User: How does this nanobody sit on its target, methylmalonyl-CoA epimerase from a candidate division NC10 bacterium?

Target: MARRIEHIAVAVKDVKASVKLFETLLGMKGSDIETLPEEHVKVAFFELEGSHLELVQGIGSDSPMSTFIERRGEGLHHICVEVEDLPQTLELLHAAGFPLIDRVPKAGSRGRRVAFVHPKGCSGVLIELVEQPSRA

Starting binder: QVQLVESGGGLVQAGGSLRLSCGASGTIVELQNMGWYRQASGKQRELVASITSSGSINYADSVKGRFTISRDNAKNTVYLQMNSLKPEDTAVYYCKALEVEFGLGYEYWGQGTQVTVSS

Structure prediction before any mutation:
């Protein structure tokens, strides 16, 4: 069902500065900074053997991510787990009583469907589920 | 699953008043920014009024002075008091809420309530 950690997301106030910090910490170059206008964020990531460490900055003081950071500060935001069958996984988690933010899959920013599970049912961790890529 | 349910629509004569309510059910996330939109037949949906969790309010120019938005955070409910109604206010009115608790930015919409203002 679950295959792997697809990424761990870190909310940051300044993605450019944080890329430099993590380049030193990890001993590797990060990706180019990408602007996602529809989500009102800038992102960068480090690829770690198929998993990613993702840095996310809000754009605009009123954006959802900027508002979150102002209220909660910088830090771990969520863990994204790739699953083989997202609809089936959501049905199983629902039946098991997990608090689902997304009851059904939604389109993700990278062309794969996603769903979030509320941290109340996940030991305080916001969990994102992403469906695996289509098989070639 | 978050569901927004509008109520209070109906038929009213010009100059009359209606009070719309939008209640949230199945709320697993905190709903912060709420508002009302309307869509007249054959037209695009337009903002009528919005209110943030901090109390910041915005109105469309066409309704300023006639409509008042308010919210009850304890009940996750937003209200729209509509006074001095005009036939031009005839539309389906939709409630919207924005999730900001986790920074995901999800938008939730109600199914709408019909407001008809007769001349």
């Amino acid at each position: 069902m679950a295959r792997r950690i697809e990424h761990i997301a870190v909310a940051v106030k300044d993605v450019k500065a944080s890329v430099k910090l993590f380049e030193t910490l990890l001993g590797m170059k990060g990706s180019d900074i990408e602007t996602l206008p529809e989500e009102h964020v800038k992102v960068a990531f480090f690829e770690l053997e198929g998993s990613h460490l993702e840095l996310v900055q809000g754009i605009g003081s009123d954006s959802p991510m900027s508002t979150f950071i102002e209220r909660r500060g910088e830090g771990l935001h969520h863990i994204c787990v790739e699953v083989e069958d997202l609809p089936q996984t959501l049905e199983l988690l629902h039946a098991a009583g997990f608090p689902l933010i997304d009851r059904v899959p939604k389109a993700g920013s990278r062309g794969r469907r996603v769903a979030f599970v509320h941290p109340k049912g996940c030991s305080g961790v916001l969990i994102e589920l992403v469906e695996q890529p289509s098989r070639a | 699953q978050v569901q927004l349910v509008e109520s209070g629509g109906g038929l009213v004569q010009a100059g009359g008043s209606l009070r719309l309510s939008c209640g949230a059910s199945g709320t697993i996330v905190e709903l912060q920014n709420m508002g009302w939109y309307r869509q007249a037949s054959g037209k695009q949906r337009e903002l009528v009024a919005s209110i943030t969790s901090s109390g910041s309010i915005n109105y469309a120019d066409s309704v300023k002075g006639r409509f008042t938005i308010s919210r009850d955070n304890a009940k996750n409910t937003v209200y729209l008091q509509m006074n001095s109604l005009k036939p031009e206010d005839t539309a389906v009115y939709y409630c919207k809420a924005l999730e900001v608790e986790f920074g995901l930015g999800y938008e939730y919409w109600g199914q709408g309530t019909q407001v008809t203002v007769s001349s």

Advisor: With each chain numbered sequentially, the binder's CDR1 rests Ile28 against target Pro99, Leu100, Ile101 and His118, while its Glu30 forms a salt bridge with target Arg71. In CDR3, Phe102 meets target Ile101, His118, Pro119 and Leu126, and the binder's Leu104 and Tyr106 lie against target Phe116. All structures and outcomes here are computed, with no experiment confirming them.

User: What happens with the binder mutations I28T, G103N and Y106E?

Advisor: Predicted affinity is lower. The mutant cannot be placed reliably, so any explanation is inference. Threonine offers less nonpolar surface to the patch around target Pro99, and glutamate may repel target Asp102, the tyrosine's hydrogen-bond partner.

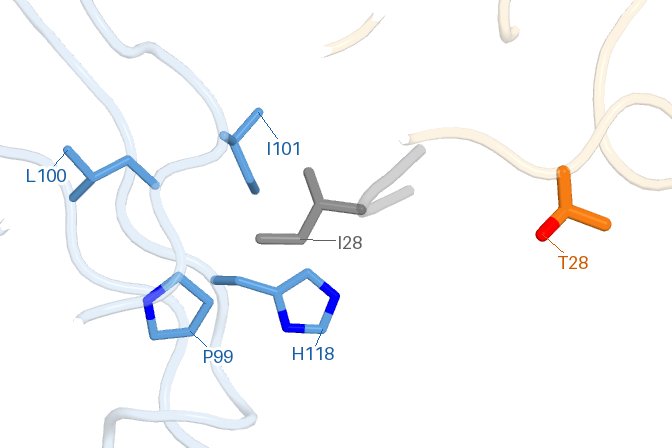
I28T, with the old side chain gray, the new one orange, and target Pro99, Leu100, Ile101 and His118 blue. These views use one predicted model apiece and draw its polar contacts as dashes; the text goes by what most predictions agree on, which may be fewer bonds.

User: What about F102R, G103K and G105D?

Advisor: This mutant has lower predicted affinity and an uncertain pose. Replacing the binder's Phe102 ring with a charge probably suits target Ile101, Pro119 and Leu126 poorly, though either charged glycine replacement could also matter.

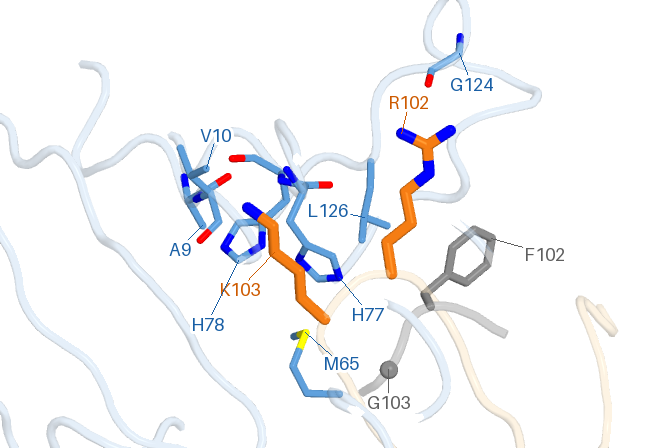
F102R and G103K near target Met65, His77 and Leu126.

User: And V29M, G103S and G105M?

Advisor: Predicted affinity falls, and no dependable pose emerges. Binder Val29 lies against target Ile101, while both glycines skim the helix at target Pro64. Larger side chains may crowd these spots.

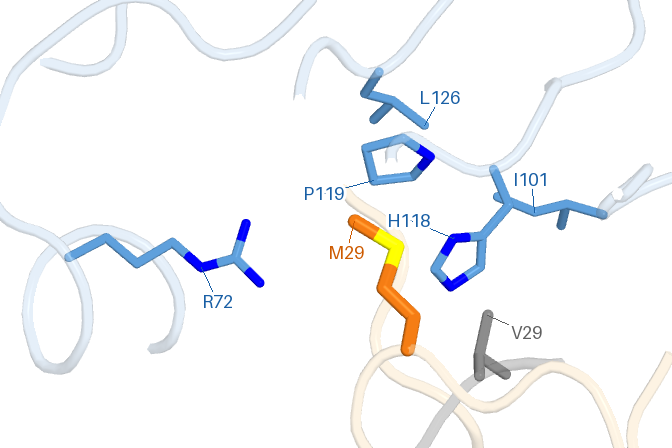
V29M with target Ile101, His118 and Pro119.

User: How do E101T, F102Y and G103R fare?

Advisor: They lower predicted affinity, leaving the new contacts unknown. Tyrosine keeps the ring of binder Phe102 but adds a hydroxyl in largely nonpolar surroundings, and arginine may be too bulky beside target Met65 and Phe68.

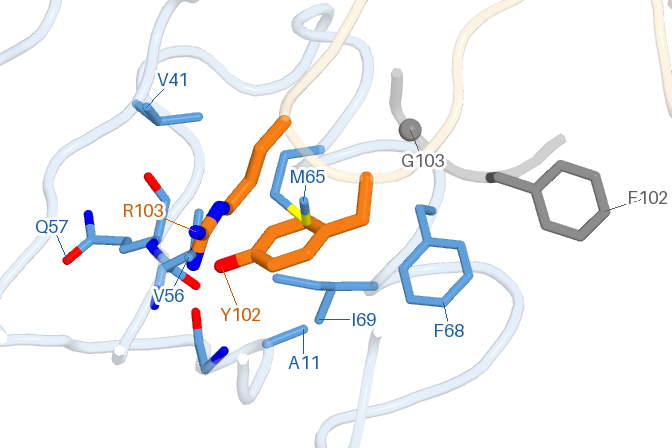
F102Y and G103R with target Met65, Phe68 and Ile69.

User: What do Q32Y, G103V and Y106R do?

Advisor: Modelled affinity is lower, with no clear placement. Arginine could in principle pair with target Asp102, but it gives up the aromatic ring that binder Tyr106 lays against target Lys106 and Phe116.

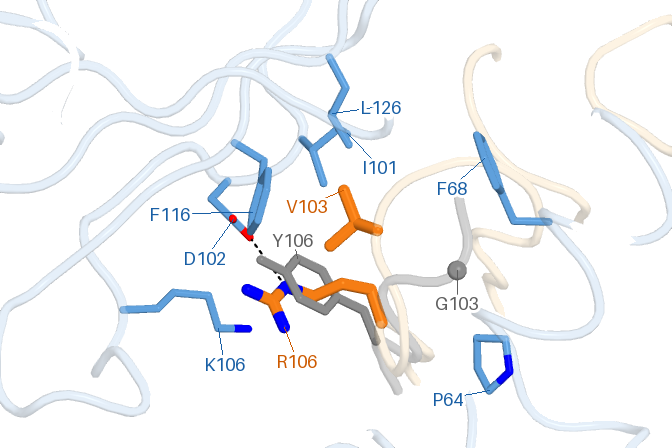
Y106R and G103V with target Phe68, Asp102, Lys106 and Phe116.

User: What about F102S, G103S and Y108G?

Advisor: The prediction is lower affinity, without a settled pose. Serine is probably too small to replace the binder's Phe102 against target His118 and Pro119. Binder Tyr108 only grazes target Ile101, although it might support its own loop.

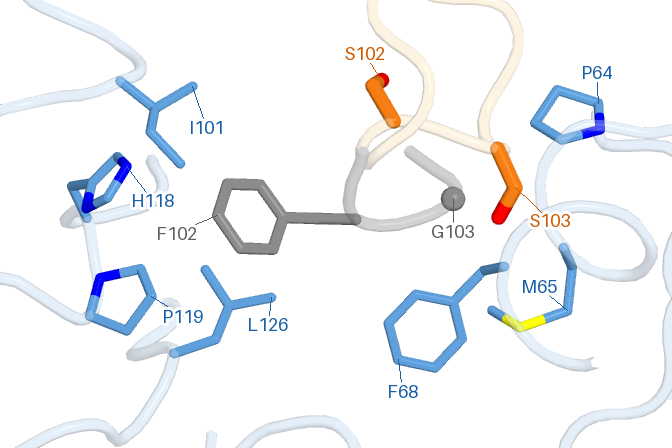
F102S and G103S with target Phe68, His118 and Pro119.

User: And I28L, V29L and L104V?

Advisor: Predicted affinity drops, and the binding mode is unresolved. The original residues touch target Ile101 from CDR1 and target Phe116 from CDR3. All three stay hydrophobic, which suggests that shape matters too.

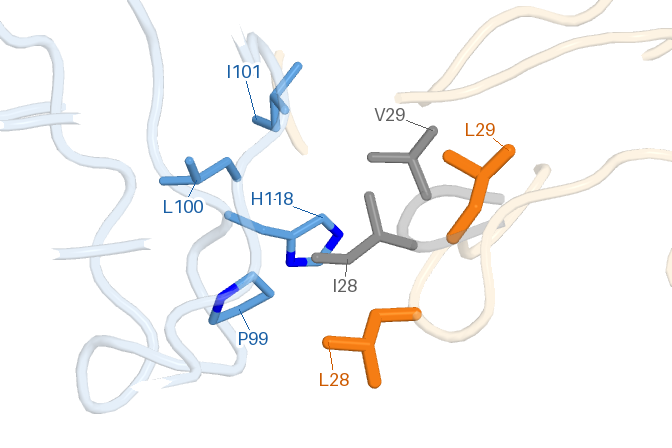
I28L and V29L beside target Pro99, Leu100, Ile101 and His118.

User: What comes of G103F, G105I and Y106R?

Advisor: Affinity is predicted to be lower. No trustworthy pose shows why, but bulky replacements for the glycines may crowd target Pro64, and the tyrosine that hydrogen-bonds to target Asp102 is gone.

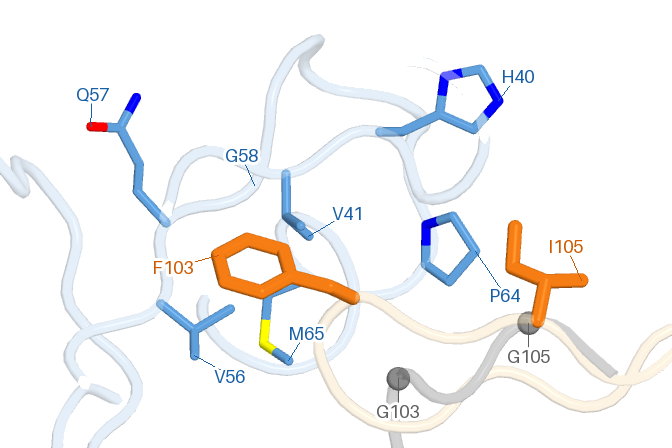
G103F and G105I with target Val56, Pro64 and Met65.

User: How about V100P, G103L and G105A?

Advisor: Predicted affinity is lower, so the starting design remains the current lead. All three original residues brush the helix around target Pro64. The mutant's position is uncertain, but adding proline and removing glycines could restrict how CDR3 bends.

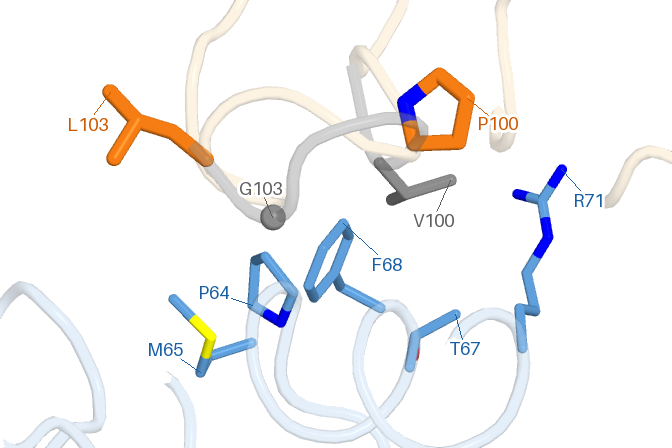
G103L and V100P near target Pro64, Phe68 and Arg71.

User: What happens with I28D, E30D and Q32W?

Advisor: Predicted affinity is much higher, and this mutant becomes the current lead. The binder shifts, and its Asp28 trades isoleucine's nonpolar contacts and backbone hydrogen bond to target His118 for a salt bridge with positively charged target Arg103. Binder residue 30 loses its salt bridge to target Arg71 and has no stable partner. The broad ring of binder Trp32 rests on target Ile101, whereas glutamine only grazed target Arg71.

Elsewhere, binder Gly26 and Thr27 gain hydrogen bonds to the target backbone at Arg103 and Ile101, and binder Leu31 settles on target Pro99. Binder Val29 and Phe102 leave target Ile101, and binder Tyr106 loses its hydrogen bond to target Asp102. The reseated CDR1 plausibly explains the gain, but no single mutation can be credited.

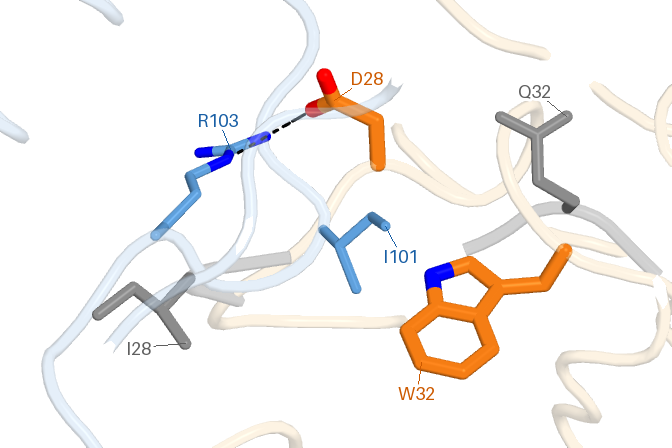
I28D and Q32W with target Ile101 and Arg103.

User: What do V100Q, G103S and G105Y do?

Advisor: Predicted affinity is much lower than the current lead's, and the pose is unclear. Binder Val100 hydrogen-bonds to target Arg71 through its backbone, which glutamine could also do, so crowding at the former glycines near target Pro64 is a plausible cause.

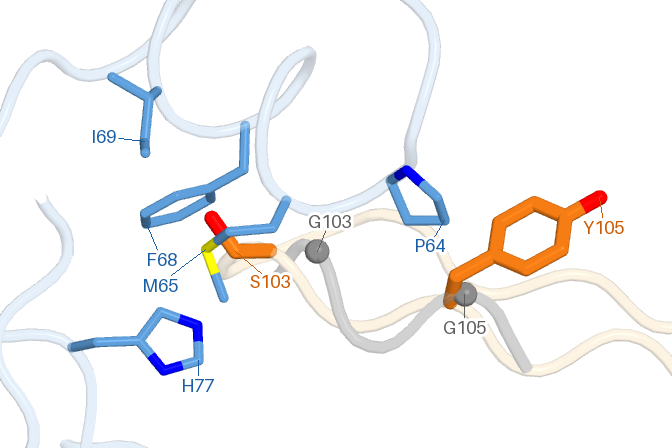
G103S and G105Y with target Pro64, Met65 and Phe68.

User: And G26F, D28E and G103F?

Advisor: Modelled affinity falls sharply, with no reliable placement. Binder Gly26 and Asp28 both hold target Arg103, and added bulk or a longer acid could disturb that geometry. Phenylalanine at binder position 103 may also obstruct the target helix.

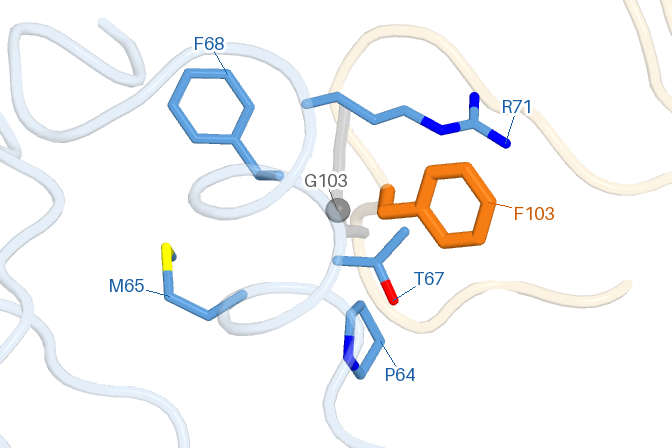
G103F beside target Pro64, Met65 and Phe68.

User: How do W32I, G103V and G105V fare?

Advisor: They give far lower predicted affinity and no convincing pose. Isoleucine may not cover target Ile101 as tryptophan does, and branched valines allow fewer backbone shapes than glycines.

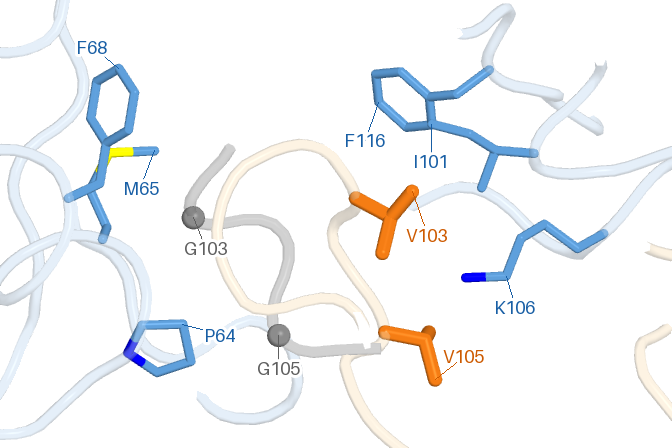
G103V and G105V with target Pro64, Phe68 and Phe116.

User: What about L31D, E101Q and G105L?

Advisor: Expected affinity is much lower. Binder Leu31 lies against target Pro99, Leu100 and His118, where burying aspartate would probably be costly. With the new contacts undetermined, the other two mutations may share responsibility.

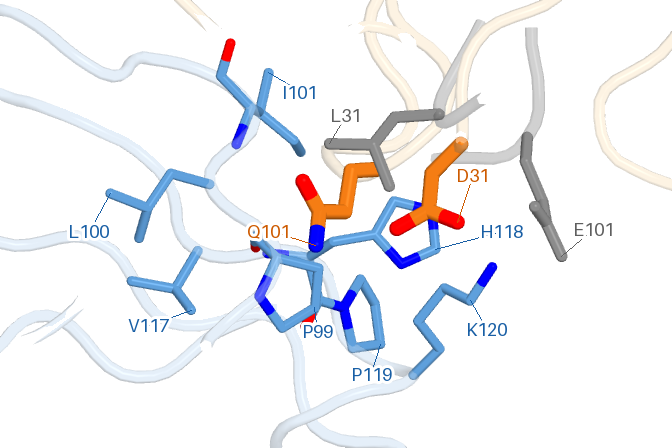
L31D and E101Q with target Pro99, Leu100 and His118.

User: And E101D, G103I and Y108S?

Advisor: Predicted affinity drops steeply, and the mutant lacks a clear pose. The old contacts explain little: binder Glu101 holds target Arg71 through its backbone, and the other two residues touch the target only lightly. A changed loop shape is one possibility.

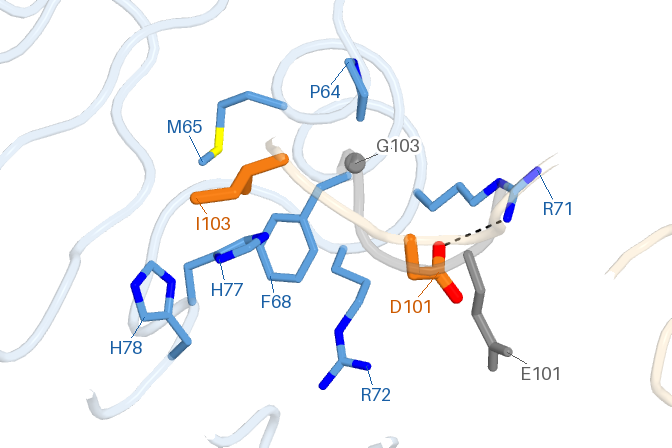
G103I and E101D with target Phe68, Arg71 and Arg72.

User: What comes of N33T, L98G and V100T?

Advisor: Predicted affinity is much higher, making this the current lead. Binder positions 33 and 98 have no lasting target contact before or after, and position 100 loses its backbone hydrogen bond to target Arg71. Binder Tyr106 again lies against target Asp102 and hydrogen-bonds to it, while binder Gly26 and Thr27 lose their hydrogen bonds to the target. The benefit therefore seems indirect, perhaps from the mutations together letting CDR3 settle differently.

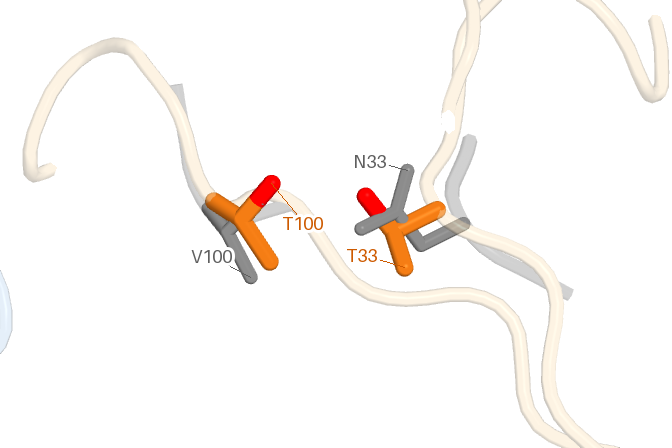
V100T and N33T, with no target residue close enough to be drawn.

User: How about G26L, G103E and L104V?

Advisor: This mutant's predicted affinity is far lower, and its placement is uncertain. Binder Leu104 reaches target Phe116 and Leu126, which a shorter valine may miss, while glutamate brings charge toward nonpolar target Met65 and Phe68.

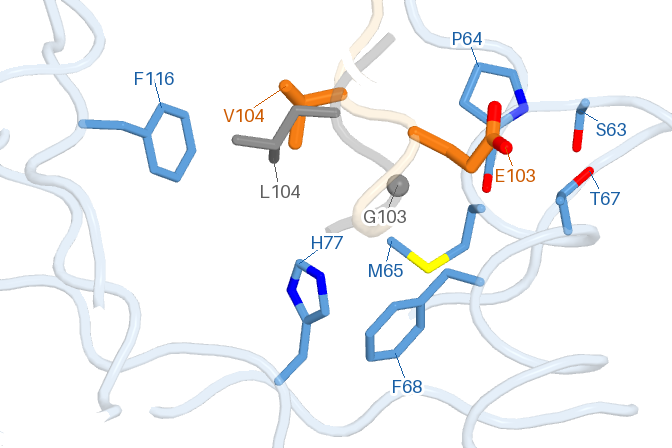
L104V and G103E with target Met65, Phe68 and Phe116.

User: Which design is best overall?

Advisor: The one carrying I28D, E30D, Q32W, N33T, L98G and V100T, which has a confidently modelled interface and much higher predicted affinity than the start.

Final binder: QVQLVESGGGLVQAGGSLRLSCGASGTDVDLWTMGWYRQASGKQRELVASITSSGSINYADSVKGRFTISRDNAKNTVYLQMNSLKPEDTAVYYCKAGETEFGLGYEYWGQGTQVTVSS

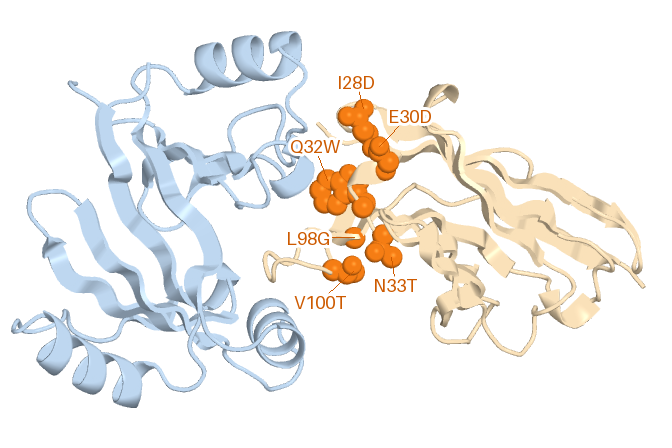
The whole final complex, with the target pale blue, the binder pale orange and side chains that differ from the start as orange spheres.

User: What does this target want from a binder?

Advisor: The predictions favor a nonpolar core with acidic partners for nearby positive charges. In the final CDR1, Asp28 pairs with target Arg103, Asp30 now pairs with target Lys120, and Leu31 covers target Pro99 and His118. Binder Trp32 is retained but is no longer a main contact.

In CDR3, they favor aromatic Phe102 against target His118 and Pro119, with its backbone hydrogen-bonded to target His77, and aliphatic Leu104 against target Phe116 and Leu126. Binder Tyr106 supplies both a ring for target Ile101 and Phe116 and hydrogen bonds to target Asp102 and Lys106.

The predictions argue against charge at binder positions 31, 102 and 106, shortening Leu104, or replacing Gly103 and Gly105 beside the target helix. Every mutant altering either glycine has lower predicted affinity, but the mutations always come in groups, so each preference remains an inference.